# Reading a nanobody interface on a fungal NYN domain

## The target and its site

The target is an NYN domain-containing protein from the fungus Rhizophagus; NYN domains are generally related to RNA-cutting enzymes. The sequence used may be one domain of a longer protein.

Target sequence: MATVNEGLLRIGNWIIMFDLGATALRRSYGSHSRAYQDISQIMAYYGFVRIQYSVYRHPTGCPLMIACAAIINIRGLHWTAGNFQGNPHVREIRIAIQRSQAMVMTPFVRGGPLPFIPLW

The binder is a nanobody, a single antibody domain that reaches its target mainly through three loops, CDR1 to CDR3. Numbers run sequentially along each chain.

Starting binder: QVQLQESGGGLVQAGGSLRLSCAASGTISSINTMGWYRQAPGKEREFVAAILSFGLPEYADSVKGRFTISRDNAKNTVYLQMNSLKPEDTAVYYCAVRVANLVTFTVEDYWGQGTQVTVSS

In silico complex, binder last:
């Protein structure tokens, strides 16, 4: 059995921060509100609560693995990897304990590979 | 590795119904997304519907209200119930499965061979 990366086991009150291209989403789909609703449902499933419009925090703490799972499910949504005329539907998405240090998930949600796990 | 077996396509009159099935076999983690894409002749492949492992569905606007996606996690099978079919729904329908493995920290996509759906007027 393969060994789990130790960074994924690190417990923390992880913060997920994102920035959606609301105009691009409206042009692609007629509305951007469904994208926020989709994210809200995924976040709730993994125990994250919204602390600001585009910021969620795990209030009791979880392994980094769980924050990654939430974002992997967000990438599973049909609209996340797309764009309108080069303007991405997801402009940024990050995992952090503090806002100044983040695991950047932006390329992944746009269809790229998962990033290396940072040392915090 | 994941293998996909699609079924349920065919010829149907406009206004009719079809139910597509796609059974996934092999090693499938609990973090996966199953869905359907379609490609009509001379057009790019387009998203139809997808469903997350915990049951959150997504639909293309062109099929909302007419198509219903569902999954049976015990069978690793995704279904697409297609009602009120229109000639413009004619396409090859492809099953797609995205599987995440958090132990190896990888994500892989798998595609079915496609099943033809033809809607006559």
């Amino acid at each position: 059995m393969a060994t789990v990366n130790e960074g994924l086991l690190r417990i923390g009150n992880w913060i997920i921060m994102f920035d959606l291209g609301a105009t691009a989403l409206r042009r692609s789909y007629g509305s951007h509100s469904r994208a926020y609703q989709d994210i809200s449902q995924i976040m709730a499933y993994y125990g994250f609560v919204r602390i600001q419009y585009s910021v969620y925090r795990h209030p009791t703490g979880c392994p980094l693995m769980i924050a990654c799972a939430a974002i992997i499910n967000i990438r599973g949504l049909h609209w996340t990897a797309g764009n309108f005329q080069g303007n991405p539907h997801v402009r940024e998405i990050r995992i952090a304990i503090q806002r100044s240090q983040a695991m950047v998930m932006t390329p992944f949600v746009r269809g790229g590979p998962l990033p290396f796990i940072p040392l915090w | 590795q994941v293998q996909l077996q699609e079924s349920g396509g065919g010829l149907v009159q406009a206004g009719g119904s079809l139910r597509l099935s796609c059974a996934a076999s092999g090693t499938i983690s609990s973090i996966n997304t199953m869905g359907w894409y379609r490609q009509a002749p001379g057009k790019e492949r387009e998203f139809v519907a997808a469903i997350l492992s915990f049951g959150l569905p997504e639909y293309a606007d062109s099929v909302k209200g007419r198509f219903t996606i569902s999954r049976d996690n015990a069978k690793n099978t995704v279904y697409l119930q297609m009602n009120s079919l229109k000639p413009e729904d004619t396409a090859v329908y492809y099953c797609a499965v995205r599987v995440a493995n958090l132990v190896t920290f990888t994500v892989e996509d798998y595609w079915g061979q496609g099943t033809q759906v033809t809607v006559s007027s």

Each effect was inferred by comparing how a structure prediction model scored the interfaces; the structures are modelled too, and nothing was measured.

The site was largely a helical surface, nonpolar in the middle and charged at its edges. In the starting model, binder Phe105 filled a pocket lined by target Leu8, Cys68, Met103, Leu114 and Ile117. Binder Leu52, Phe54 and Leu56 in CDR2 lay against target Ile42 and its neighbours. Two binder residues faced their own charge: Glu58 near target Asp38, and Arg98 near target Arg75. Each step below altered the best design so far, called the reference.

## CDR2 and the N-terminal segment

Step 1 combined p.Leu52Phe with p.Glu58Arg, both in CDR2. The pair ranked worse than the reference, which stayed as it was. Leu52 had touched target Ile42 and Gly76; Phe52 also reached Asn73 and Leu77. Arg58 replaced a like-charge clash with a salt bridge to Asp38, but the hydrogen bond from Glu58 to target His78 was gone. Two neighbouring contacts also disappeared, Thr33 with Gly76 and Phe54 with Ile42. That may have outweighed the gains, though the pair cannot be separated.

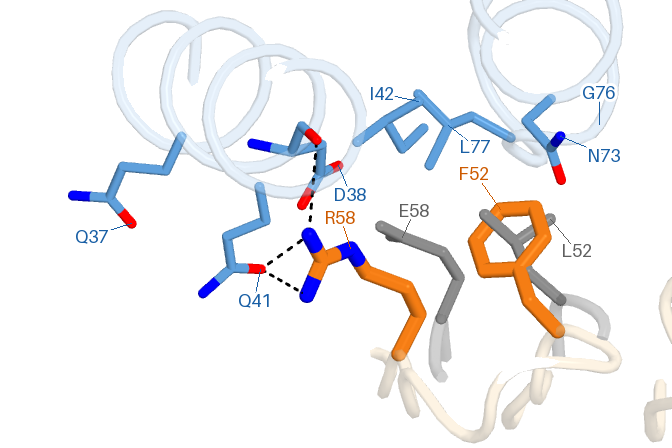
Close-up of p.Leu52Phe and p.Glu58Arg, with the old side chains in gray, the new ones in orange and target residues, including Asp38, Ile42, Asn73 and Leu77, in blue. The close-ups each come from a single predicted structure, whose polar contacts are dashed; the description keeps to bonds found in a majority of the models.

Step 2 brought p.Thr33Leu in CDR1 and p.Val103Ala in CDR3. Predicted binding was weaker, and the reference was unchanged. Thr33 had sat against target Gly76, and Val103 against target Ala2. The model settled on no reliable placement for the variant, so its new contacts cannot be read. Alanine is smaller than valine and offers less nonpolar surface, which may have contributed.

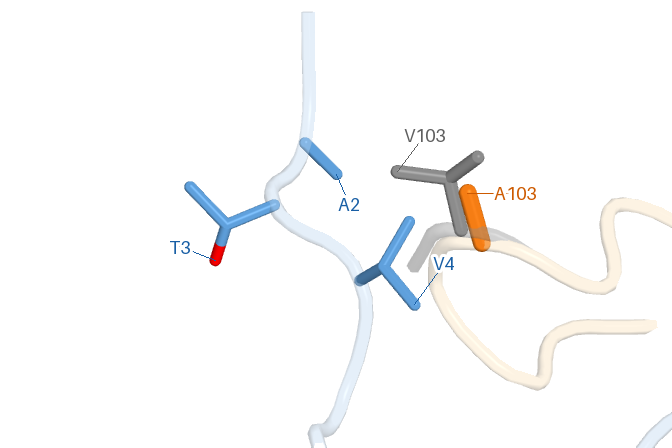
Close-up of p.Val103Ala near target Ala2, Thr3 and Val4.

## The Asp38 edge and the Phe108 patch

Step 3 made three changes: p.Leu56His in CDR2, and p.Thr104Arg and p.Val107Phe in CDR3. Together they ranked far better, and this triple variant became the reference. His56 gave up Leu56's contact with target Ile42 but formed a hydrogen bond to Asp38 and still touched Gln41. Phe107 kept Val107's contacts with target Phe108 and Leu114 and added Ile72 and Arg75. The larger aromatic surface probably helped, but the share of each change is unknown. Residue 104 had no steady target contact before or after.

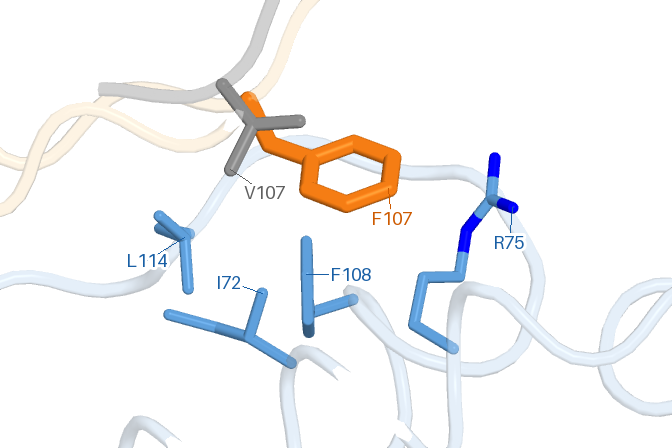
Close-up of p.Val107Phe beside target Ile72, Arg75, Phe108 and Leu114.

Step 4 tested p.Ile31Lys in CDR1, p.Leu52Tyr in CDR2 and p.Arg98Lys in CDR3. The set was predicted to be strongly harmful, so the reference stood. Ile31 had rested on target Ala69 and Leu52 on Ile42, while Arg98 lay near the like-charged Arg75. The variant's pose was too uncertain to interpret. One plausible factor is the charge that Lys31 brought to a nonpolar contact.

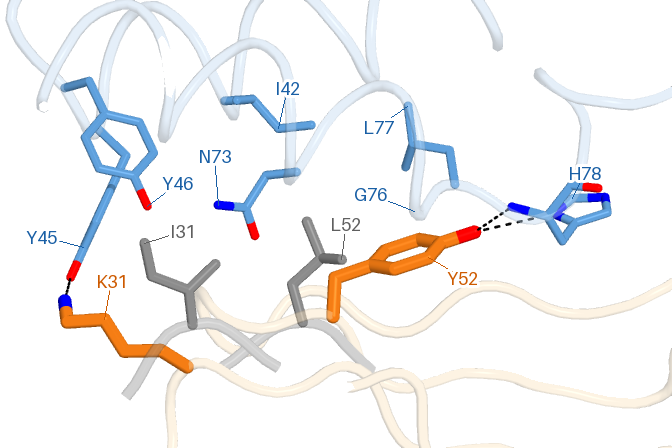
Close-up of p.Ile31Lys and p.Leu52Tyr, with target Ile42, Tyr45, Tyr46 and Asn73 among the residues drawn.

Step 5 paired p.Glu58Thr in CDR2 with p.Leu102Arg in CDR3. The modelled interaction got weaker, and the reference was retained. Thr58 escaped the repulsion from Asp38 and kept a hydrogen bond to His78, but lost the packing on Leu77 and His78. Leu102 had been buried against target Met65; Arg102 made only glancing contact with Tyr46, Ala69, Ile72 and Asn73. Exchanging a nonpolar side chain for a charged one there is a likely cost, although Thr58 may share the blame.

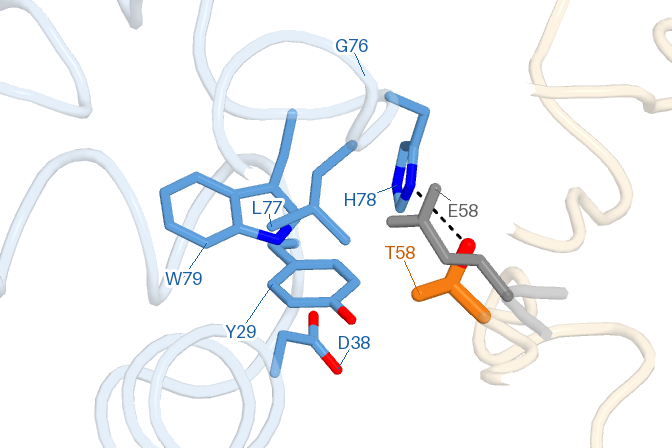
Close-up of p.Glu58Thr near target Asp38, Leu77 and His78.

## CDR2 and the length of CDR3

Step 6 joined p.Leu52Phe to p.Val103Leu. This pair ranked far worse, leaving the reference in place. Phe52 again gained contacts, with Asn73 and Leu77, while keeping Ile42. Leu103, however, only grazed Thr3, Val4 and Met65, where Val103 had packed firmly on Ala2, Thr3 and Val4. Binder Asp61 also lost its salt bridge with target Arg34. The weaker fit at 103 and the lost ion pair may both have counted.

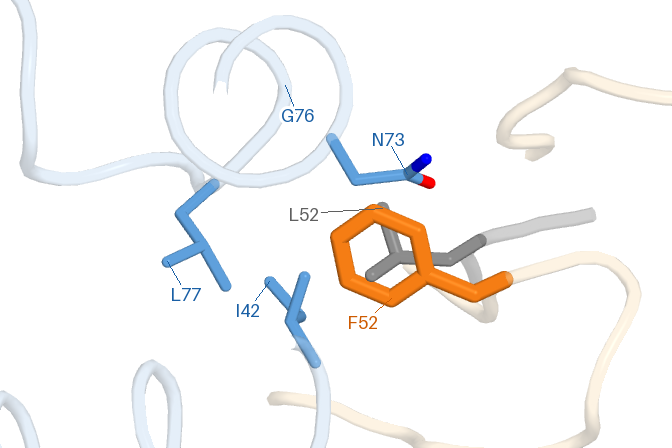
Close-up of p.Leu52Phe with target Ile42, Asn73, Gly76 and Leu77.

Step 7 carried p.Thr33Gln, p.Arg98Trp and p.Phe107Val. It was predicted to impair binding severely, and the reference did not move. The changes touched the contact with Gly76, the neighbourhood of Arg75 and the aromatic packing on Ile72, Arg75, Phe108 and Leu114. No trustworthy pose emerged. Val107 offers less surface than Phe107, a possible part of the loss.

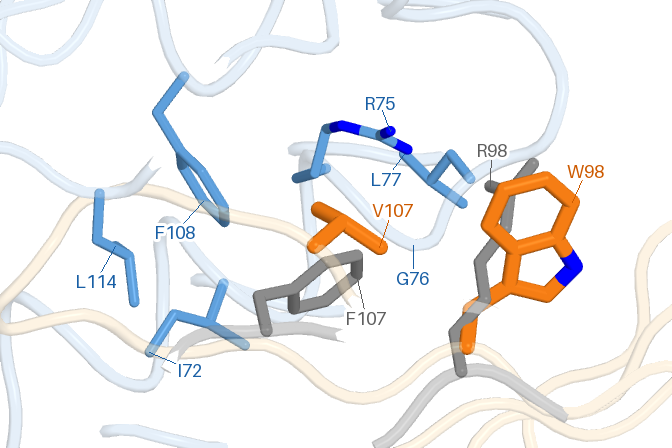
Close-up of p.Arg98Trp and p.Phe107Val, laid onto the earlier design's pose, near target Ile72, Arg75, Phe108 and Leu114.

Step 8 placed p.Val99Ile, p.Val103Leu and p.Phe107Val in CDR3. The variant ranked worse, so the reference held. Residue 99 had no steady target contact in either form. Leu103 kept only Val4 of its three former partners, and Val107 kept only Phe108 of its four. A new contact between binder Leu102 and target Ala69 did not make up the difference. The reduced packing fits the result, without showing which change mattered most.

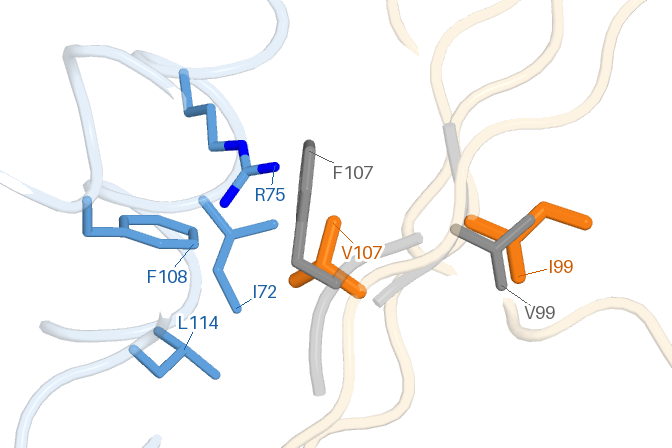
Close-up of p.Val99Ile and p.Phe107Val with target Ile72, Arg75, Phe108 and Leu114.

Step 9 introduced p.Arg98Trp, p.Val103Gln and p.Phe105Asp. Predicted binding became much weaker, and the reference remained. Phe105 had occupied the nonpolar pocket formed by Leu8, Cys68, Met103, Leu114 and Ile117. A negatively charged aspartate is poorly suited to such surroundings, probably a major problem here. The variant had no dependable pose, so this rests on the old contacts.

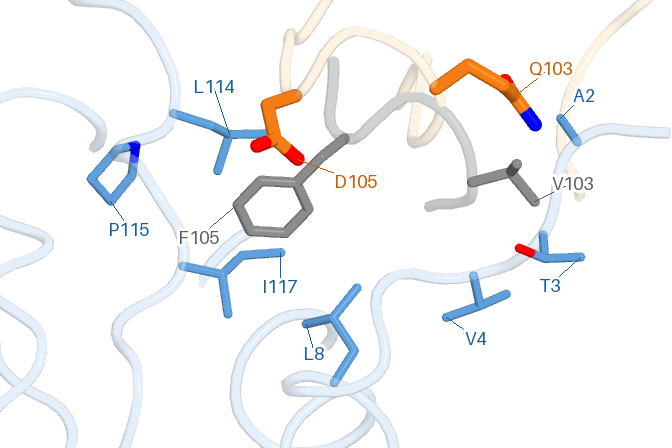
Close-up of p.Val103Gln and p.Phe105Asp, laid onto the earlier design's pose, near target Ala2, Val4, Leu8, Leu114 and Ile117.

## The CDR2 base and the charged rim

Step 10 set p.Leu52Phe alongside p.Arg104Thr. The result ranked worse, with no change to the reference. Phe52 touched Asn73 and Leu77 but no longer Ile42, and residue 104 again had no steady target contact. Elsewhere, Phe105 gained Ile72, while Ile31 lost Ala69 and Ala100 lost Ile72. The bulkier ring may have disturbed the surrounding packing, though a role for Arg104 cannot be excluded.

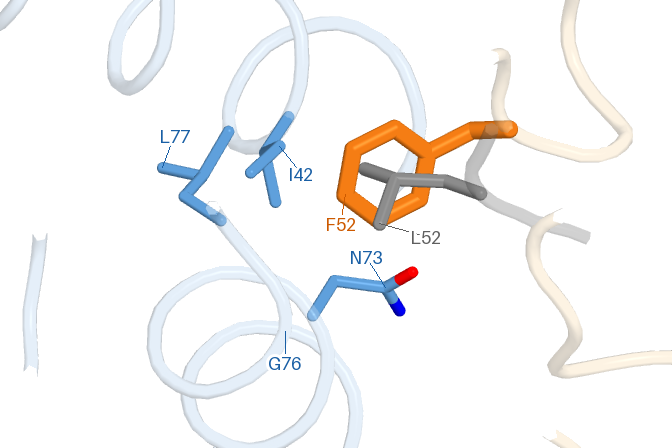
Close-up of p.Leu52Phe with target Ile42, Asn73, Gly76 and Leu77.

Step 11 coupled p.Glu58Arg with p.Arg98Lys. The pair was predicted to improve binding and became the new reference. Arg58 turned repulsion from Asp38 into a salt bridge, at the price of the His78 hydrogen bonds and some closeness to target Arg34. Lys98 was still near the like-charged Arg75, but hydrogen-bonded to the backbone of Gly76 and packed on that residue. Opposite charges at Asp38 probably helped; the pair leaves the division of credit open.

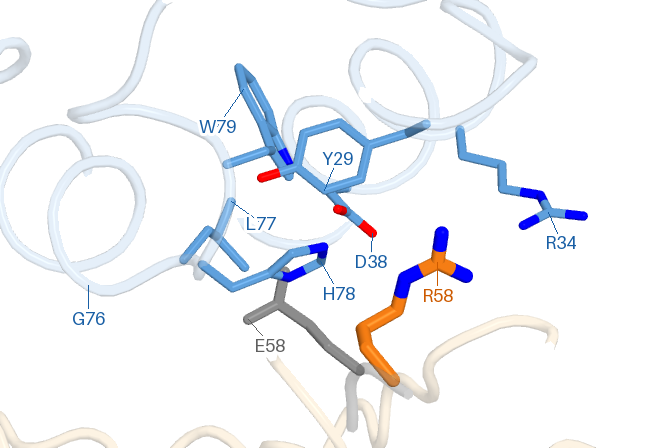
Close-up of p.Glu58Arg near target Arg34, Asp38, Leu77 and His78.

Step 12 put p.Leu52Phe, p.His56Leu and p.Val103Leu together. They ranked far worse, and the reference was kept. Leu56 still touched Gln41 but gave up the hydrogen bond to Asp38, which a nonpolar side chain cannot make. Phe52 gained Asn73 and Leu77, whereas Leu103 exchanged Ala2 and Thr3 for Val4. Binder Phe54 also lost Ile42. The missing polar contact may be one cause among several.

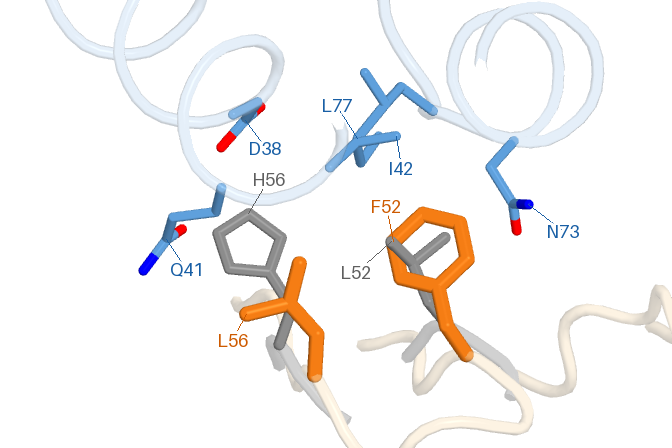
Close-up of p.Leu52Phe and p.His56Leu with target Asp38, Gln41, Ile42, Asn73 and Leu77.

## The aromatic and nonpolar core

Step 13 joined p.Phe54Tyr in CDR2 to p.Phe107Leu in CDR3. The modelled interaction became far weaker, so the reference stayed. Phe54 had packed on Ile42 and Tyr45, and Phe107 on Ile72, Arg75 and Phe108. Tyrosine adds a polar hydroxyl and leucine removes an aromatic ring; either could have hurt. With no clear pose, the contacts cannot decide between them.

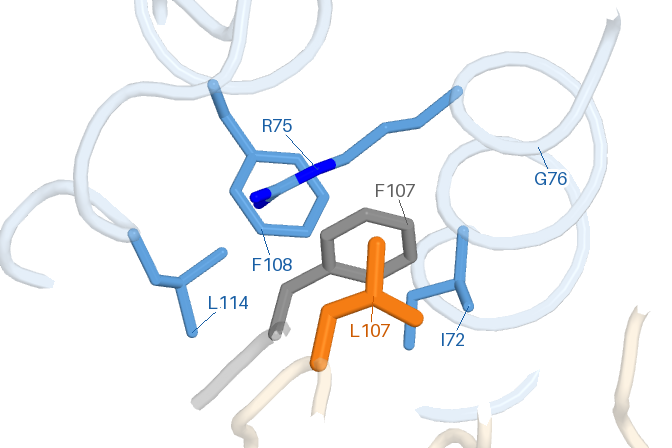
Close-up of p.Phe107Leu near target Ile72, Arg75, Phe108 and Leu114.

Step 14 applied p.Leu52Ser, p.Arg58Asn and p.Phe105Met. The combination was predicted to be highly harmful, and the reference was untouched. Serine is smaller and more polar than the leucine that had met Ile42, and asparagine lacks the charge that paired with Asp38. Methionine is nonpolar but not aromatic. Any of these may have contributed; the model gave no firm arrangement to compare.

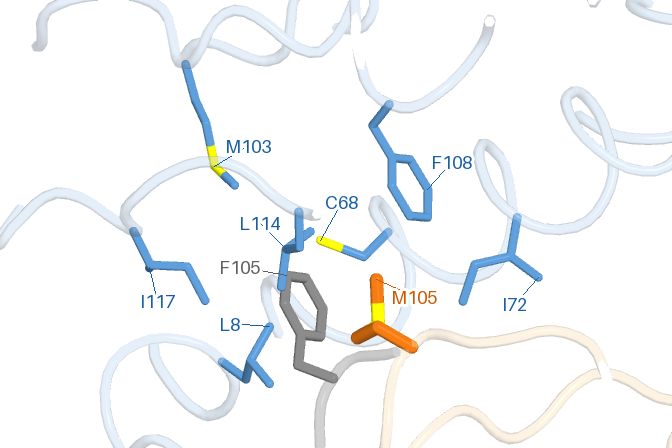
Close-up of p.Phe105Met with target Leu8, Cys68, Met103, Leu114 and Ile117.

Step 15 changed CDR1 through p.Ile31Thr and p.Thr33Ser, and CDR3 through p.Val103His. The variant ranked far worse, and the reference was again retained. Ile31 had packed on Ala69 and Ile72, Thr33 on Gly76, and Val103 on Ala2 and Thr3. Polar threonine and histidine probably suited these nonpolar contacts less well, but the uncertain pose allows no finer reading.

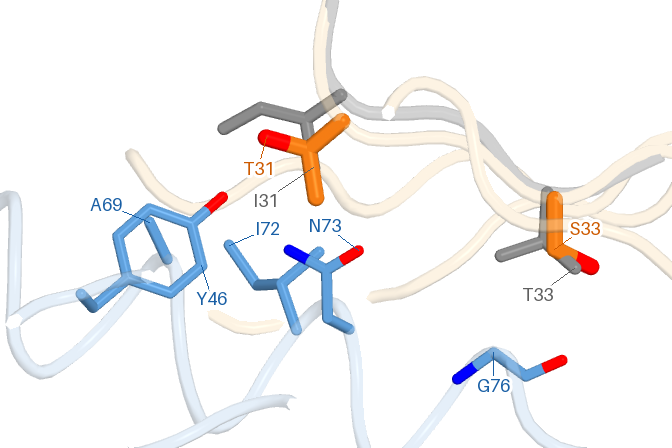
Close-up of p.Ile31Thr and p.Thr33Ser, laid onto the earlier design's pose, near target Ala69, Ile72, Asn73 and Gly76.

## The final design

The overall best was the step 11 design, which ranked far better than the start. It carried p.Leu56His, p.Glu58Arg, p.Arg98Lys, p.Thr104Arg and p.Val107Phe.

Final binder: QVQLQESGGGLVQAGGSLRLSCAASGTISSINTMGWYRQAPGKEREFVAAILSFGHPRYADSVKGRFTISRDNAKNTVYLQMNSLKPEDTAVYYCAVKVANLVRFTFEDYWGQGTQVTVSS

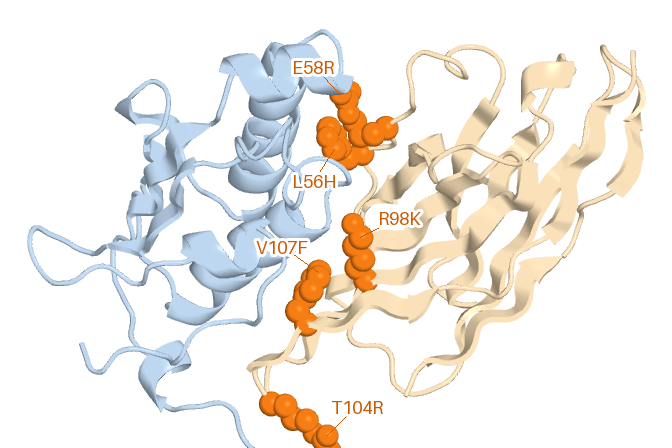
The whole final complex, with the target in pale blue, the binder in pale orange and the side chains that differ from the start as orange spheres.

## What this target wants from a binder

The predictions favored a nonpolar centre with polar and charged contacts at its rim. In CDR3, they favored phenylalanine at 105, in the pocket around Leu8 and Leu114, and at 107, against Ile72 and Phe108. Aspartate or methionine at 105, and valine or leucine at 107, appeared only in weaker combinations. Valine was the best choice seen at 103: alanine, leucine, glutamine and histidine all came in losing sets. Leucine at 102 suited Met65 better than arginine seemed to.

In CDR2, leucine at 52 is the safer choice. Phenylalanine there ranked worse with every partner tried, despite added contacts. Phe54 also seems worth keeping. Near Asp38, the predictions favored histidine at 56 and arginine at 58, though arginine at 58 succeeded only without Phe52 and alongside Lys98. Lysine at 98 could reach Gly76, but it also appeared in a losing set, and tryptophan never did well there.

In CDR1, isoleucine at 31 and threonine at 33 are best left alone. Above all, avoid placing charge in the nonpolar centre, trimming the CDR3 aromatics or judging a change by its contact count alone. Most changes were tested together, so these lessons are leads for single-change tests, not settled rules.